Engineer: The target is a PadR family transcriptional regulator from Leuconostoc.

Target sequence: MSKLNTQLLKGTLEGAMLLIISREELYGYVLNQRLQESGFDTVSDGTIYPALQKLQREGYIVGEMRKSPEGPARKYFKITAEGRTYLQLFIETWSRLKQNMEGLIDENQRRYWGK

Starting binder: SLDEYYKSMSEEDPADLVAWRWDALKKKYGGLGYEPMLKLLDVMEERNIKLFGEKHEETVKEAMKEIREWLKNQ

Predicted complex (target, then binder):
């Protein structure tokens, strides 16, 4: 993973995880699968697991051990009310950042490639 | 290392961490068949006990028992 990719990913991974968990209750391995399906295919278990623990410690998700037909009991996560509030802030902040960056990129393309 | 990382995190939820390590092992080696998988589980249990420490040994063994029970019924 490039240094630039790692730096950009660091700012968005928790938001992506909360978006996924907000839609369904799932355990960490399934979350990893969902992230890969969404294009986060360079994120390792060594990155995802700590981020899950951080989200739990901050109160944005809660985990509950449940029986699993696929082997041992697993911790299923669901988003908390605090997590939904944080997720809304993330979505608004991301939308503004995206708009700002697209504007700058568009200006650069007109200046250098539209000539 | 990855082992050192998991050791520091084991204090939060050792049973779930064992399950996570099993999911990874199963994805990588799940096609080996029953007897080779049992041998891998013996190795995994030994490493989990060393990694998580004596105070978590009972929790690790119980999680490993669930994994072995599942494997036997496949």
């Amino acid at each position: 993973m490039s240094k630039l990719n790692t730096q950009l990913l660091k700012g968005t991974l928790e938001g992506a995880m909360l978006l996924i968990i907000s839609r369904e209750e799932l355990y960490g391995y399934v979350l990893n699968q969902r992230l890969q399906e969404s294009g986060f295919d360079t994120v390792s278990d060594g990155t995802i697991y700590p981020a899950l623990q951080k989200l739990q410690r901050e109160g944005y998700i809660v985990g509950e051990m449940r029986k699993s037909p696929e082997g041992p009991a697993r911790k299923y996560f669901k988003i908390t009310a605090e997590g939904r509030t944080y997720l809304q802030l993330f979505i608004e902040t991301w939308s503004r950042l995206k708009q700002n960056m697209e504007g700058l990129i568009d200006e650069n393309q007109r200046r250098y490639w539209g000539k | 290392s990855l082992d050192e990382y998991y050791k520091s995190m084991s204090e939060e939820d050792p049973a779930d961490l064992v399950a996570w390590r099993w999911d990874a092992l199963k994805k990588k080696y799940g096609g080996l068949g029953y007897e080779p998988m049992l041998k891998l589980l013996d190795v995994m249990e030994e490493r989990n006990i060393k990694l998580f420490g004596e105070k978590h040994e009972e929790t690790v063994k119980e999680a490993m028992k669930e994994i072995r029970e599942w494997l036997k019924n496949q």

Analyst: All structures and outcomes here are computed, not measured by experiment.

Engineer: The first design is K7R, in the binder's first helix, where K7 has no steady contact with the target. Is it predicted to improve on the starting sequence?

Analyst: No, they are roughly equal. R7 makes no steady contact either, so the parent sequence stays.

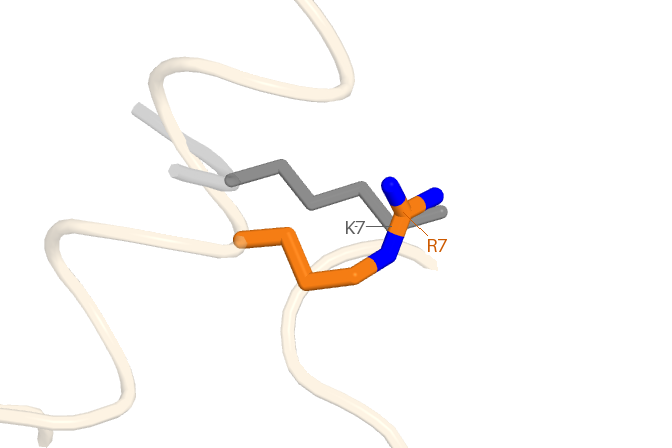
K7R, with no target residue in range; close-ups show old side chains in gray, new ones in orange and target residues in blue. Here and below, any dashes link polar atoms that lie close in one sampled model; the text goes by what most predictions agree on, which may be fewer bonds.

Engineer: Next is Y6I/D16L/K26L. Y6 grazes target D45, D16 lies against target K75 and hydrogen-bonds to its backbone, and K26 bonds to the target's E70 backbone. What is the expected effect?

Analyst: Weaker predicted binding, with no reliable pose. Losing polar anchors may be responsible, but the mutations cannot be separated.

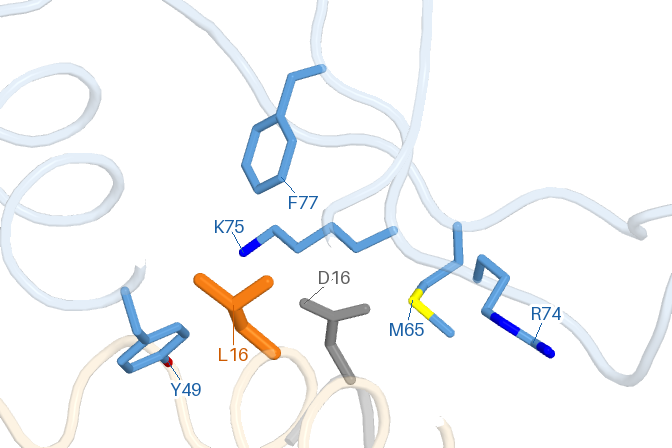
D16L with target Y49, M65, R74, K75 and F77.

Engineer: D23, in helix 2, touches target Y29 and forms a salt bridge with target R74. How does D23N alter recognition?

Analyst: Predicted recognition worsens, and the binder's placement becomes uncertain. Asparagine keeps the size but drops the charge, which suggests the salt bridge matters.

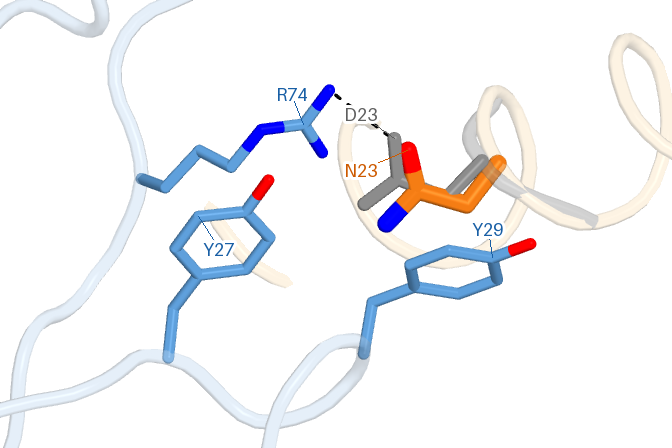
D23N with target Y27, Y29 and R74.

Engineer: E11, at the start of helix 2, has no lasting target contact. Should E11D keep, gain or lose binding?

Analyst: It is predicted to gain a great deal, and becomes the parent sequence. D11 makes no steady contact itself, but binder E12 now reaches target M65 and K75, and binder Y5 reaches target Q53, while some other packing is lost. Aspartate may favor the start of the helix and reposition its neighbors.

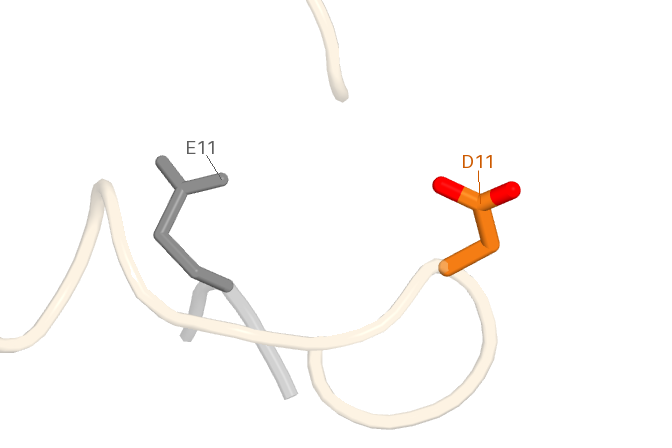
E11D, with the old binder laid onto the new pose and no target residue in range.

Engineer: I67, in helix 4, rests on target P72. Is I67Q a predicted improvement?

Analyst: No, a step backward. Q67 still touches that proline, but binder A19 no longer does. A polar amide probably suits the nonpolar ring less well.

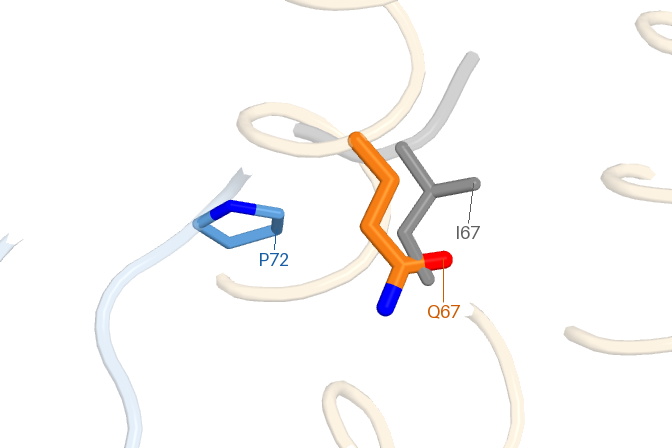
I67Q with target P72.

Engineer: E12 lies against target M65 and K75, pairing with the lysine's charge. What should E12A do to binding?

Analyst: It is expected to diminish it. A12 only brushes target Y49, and binder D16 loses its hydrogen bond to that tyrosine. Alanine presumably lacks the reach and charge to hold target K75.

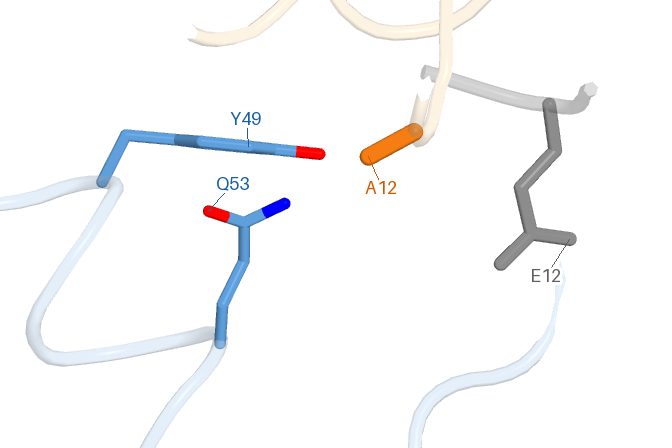
E12A with target Y49 and Q53, the old binder laid onto the new pose.

Engineer: How does M9L/E12F/A19I alter recognition? Loop residue M9 touches target Y49, E12 pairs with target K75, and A19 sits against target P72 and R74.

Analyst: Predicted recognition worsens. L9 loses its contact, F12 trades the salt bridge for packing on target Y49, and I19 keeps alanine's partners. Losing the charge at 12 again could contribute, though any of the three may be responsible.

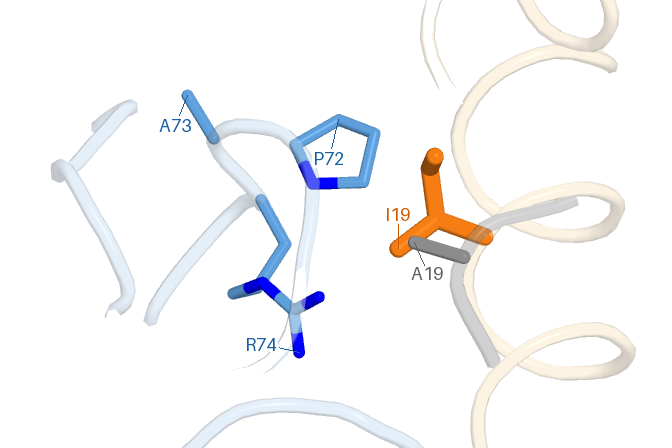
A19I with target P72, A73 and R74.

Engineer: Does A19P/W22M/E66K keep, gain or lose binding? A19 and E66 both touch target P72, and W22 hydrogen-bonds to the target's E70 backbone.

Analyst: A large loss is predicted, with no dependable pose. Proline within helix 2 could distort it, and methionine lacks tryptophan's hydrogen-bond donor, but neither effect is isolated.

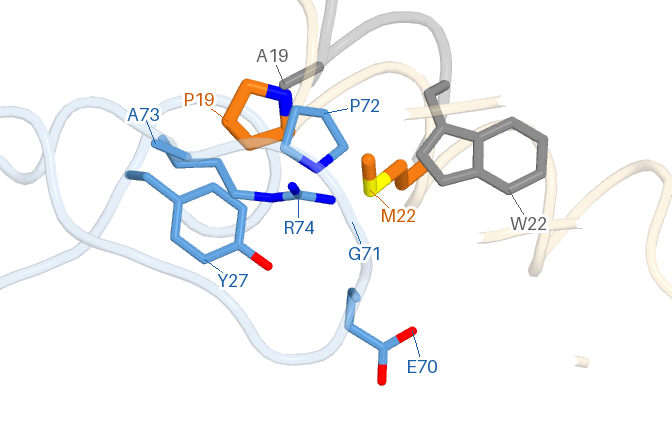
A19P and W22M laid onto the earlier pose, with target Y27 and E70 through R74.

Engineer: Is S10D/V18I/H56K predicted to beat the parent sequence? Loop residue S10 skims target K75, while V18 and H56 make no steady contact.

Analyst: No, it is a long step backward, and no convincing pose emerges. These sparse contacts do not explain why.

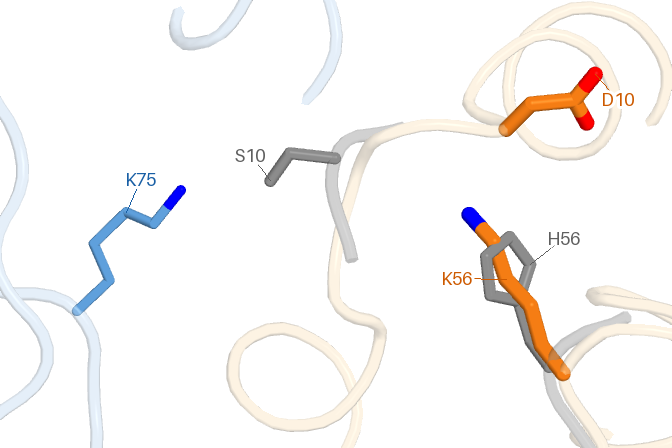
S10D and H56K laid onto the earlier pose, with target K75.

Engineer: W20, in helix 2, nestles among target G28, Y29, N32, D45, I48 and Y49. What is expected of W20M?

Analyst: Much weaker predicted binding. M20 retains only target Y49, and binder E12 loses its salt bridge. A slender methionine probably cannot fill the space that the broad indole ring occupies.

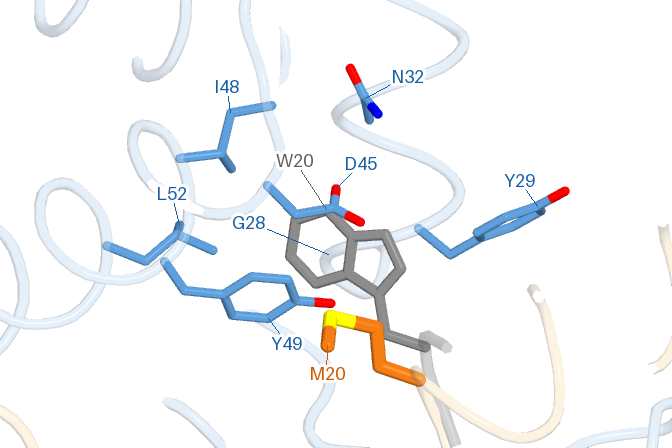
W20M with target G28, Y29, N32, D45, I48, Y49 and L52.

Engineer: Y5, in helix 1, covers target Y49, P50 and Q53. How does Y5W change recognition?

Analyst: It is predicted to worsen. W5 keeps those partners, but binder M9 comes off target Y49, and binder E12 off target M65 and K75. The larger ring may push this end of the binder out of position.

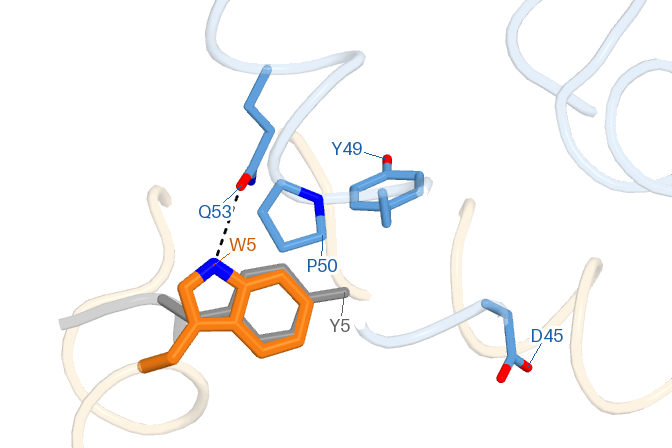
Y5W with target D45, Y49, P50 and Q53.

Engineer: And S10Y, replacing the serine that skims target K75: keep, gain or lose?

Analyst: It is likely to lose heavily. The pose shifts as Y10 settles on target Y49 and P50, while binder Y5 and M9 lose packing there. The new ring seems to compete with them.

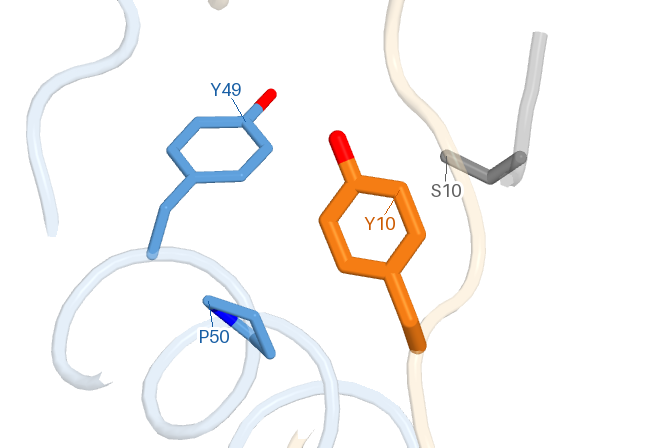
S10Y with target Y49 and P50, the old binder laid onto the new pose.

Engineer: K26, in helix 2, forms a salt bridge with target E70 but lies near the positive target R74. Is K26Q a predicted improvement?

Analyst: No, about equal, so the parent sequence stays. Q26 has no steady contact. Removing an attraction and a repulsion together may cancel out.

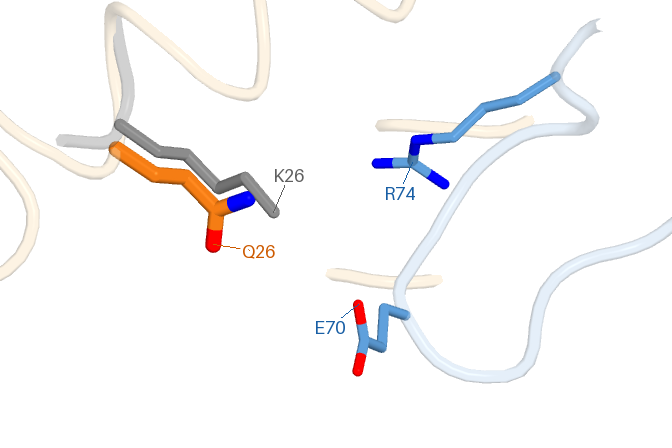
K26Q with target E70 and R74.

Engineer: D16, in helix 2, hydrogen-bonds to target Y49 and the K75 backbone, and touches target M65. What is the expected effect of D16Y?

Analyst: Predicted binding falls sharply, leaving no trustworthy pose. The site apparently needs a small hydrogen-bonding side chain, which also fits the earlier design containing D16L.

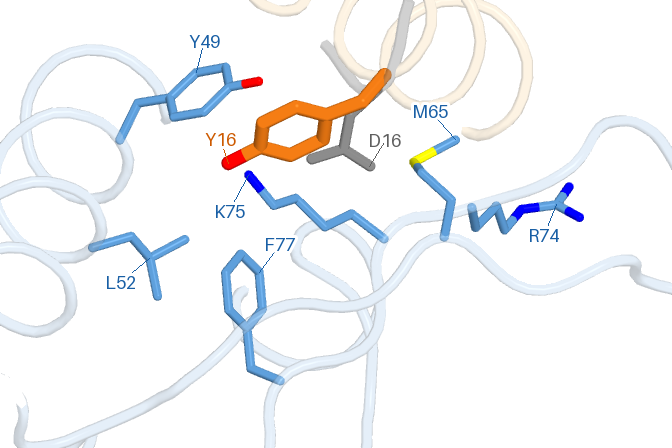
D16Y with target Y49, L52, M65, R74, K75 and F77.

Engineer: Its neighbor L17 leans on target D45 and Y49. How does L17T affect recognition?

Analyst: Modelled recognition worsens. T17 holds neither partner, and binder E12 slips off target M65 and K75. Threonine is probably too short and polar to cover the tyrosine ring.

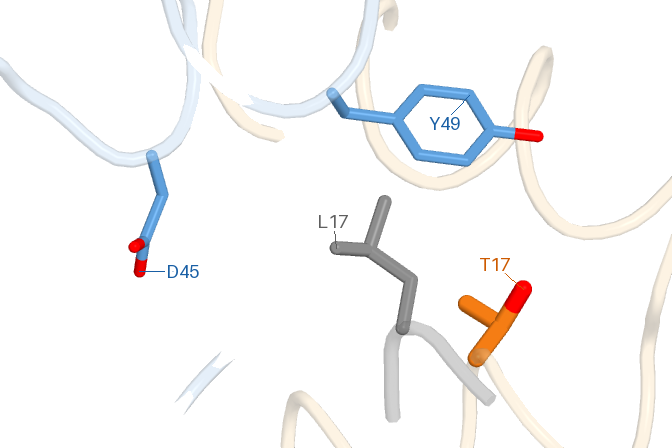
L17T with target D45 and Y49.

Engineer: Does L40K/A63V/W70Y keep, gain or lose binding? L40 in helix 3 and A63 in helix 4 lack steady contacts. W70 lies on target E70 and G71 and hydrogen-bonds to the target's P69 backbone.

Analyst: It is likely to gain, and becomes the parent sequence. V63 and binder W22 now touch target P72, Y70 keeps the packing without the hydrogen bond, and K40 makes no steady contact. Fuller enclosure of the proline may help, but no single mutation can be credited.

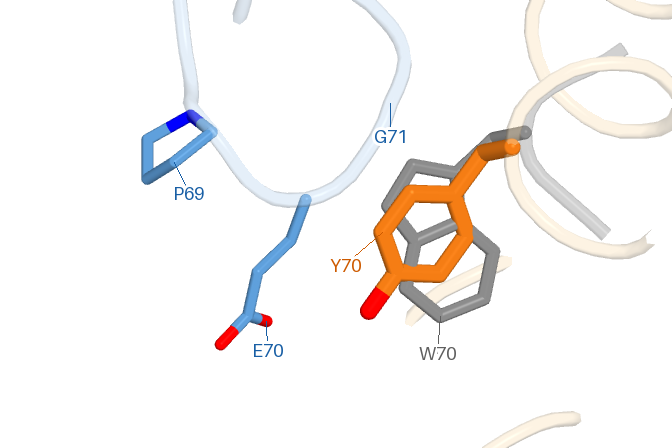
W70Y with target P69, E70 and G71.

Engineer: P14, early in helix 2, has no steady target contact. Is P14V predicted to improve on the parent sequence?

Analyst: Yes, and it is carried forward. V14 has no steady contact either, though binder L17 gains packing on target D45. Restoring a backbone amide hydrogen may regularize the helix.

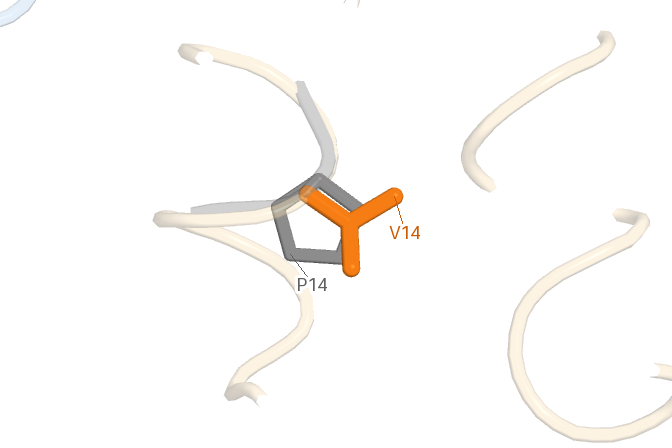
P14V, with no target residue in range.

Engineer: What is expected of A19I alone, where alanine sits against target P72 and R74?

Analyst: Much weaker predicted binding. I19 keeps both partners, but binder D16 loses its bond to the target's K75 backbone, and binder E12 and D16 both leave target M65. The extra bulk probably wedges helix 2 away.

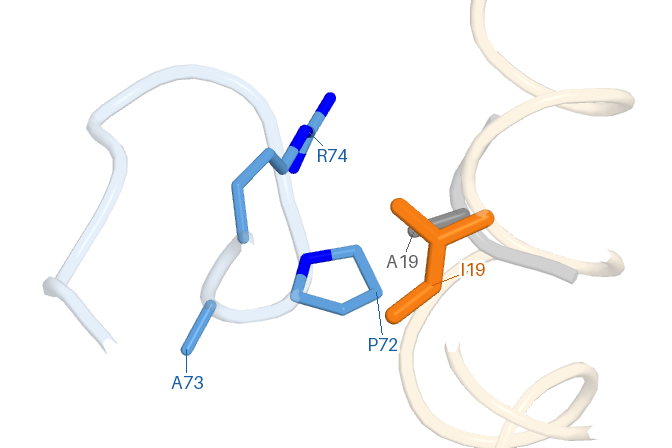
A19I with target P72, A73 and R74.

Engineer: Which design is best overall?

Analyst: E11D/P14V/L40K/A63V/W70Y, predicted to bind far better than the start, with a confidently modelled interface.

Its sequence: SLDEYYKSMSDEDVADLVAWRWDALKKKYGGLGYEPMLKKLDVMEERNIKLFGEKHEETVKEVMKEIREYLKNQ

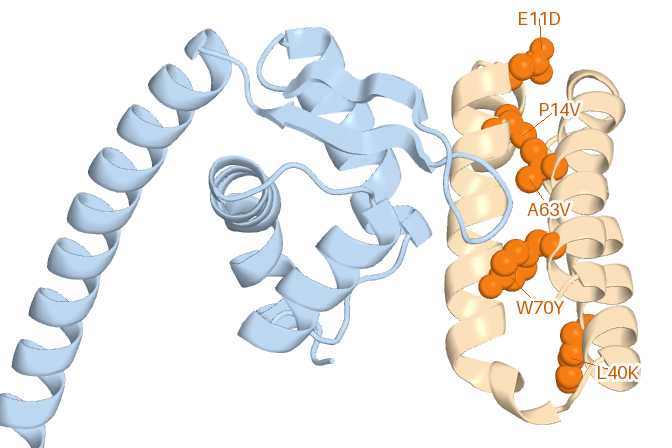
The final complex, with the target pale blue, the binder pale orange and the changed side chains as orange spheres.

Engineer: What does this target want from a binder?

Analyst: The predictions favor an interface carried by helix 2. It needs a large aromatic, W20, between target Y29 and Y49, with nonpolar L17 alongside. Acidic residues supply the polar anchors: E12 pairs with target K75, D16 hydrogen-bonds to target Y49 and the K75 backbone, and D23 pairs with target R74. Binder Y5 covers target P50 and Q53, while small A19 and nonpolar V63 and I67 surround target P72. Outside the contacts, the predictions prefer aspartate at binder position 11 and valine over proline at 14.

They argue against removing those acidic anchors, shrinking binder residue 17 or 20, making 67 polar, or adding bulk at 5, 10, 16 or 19.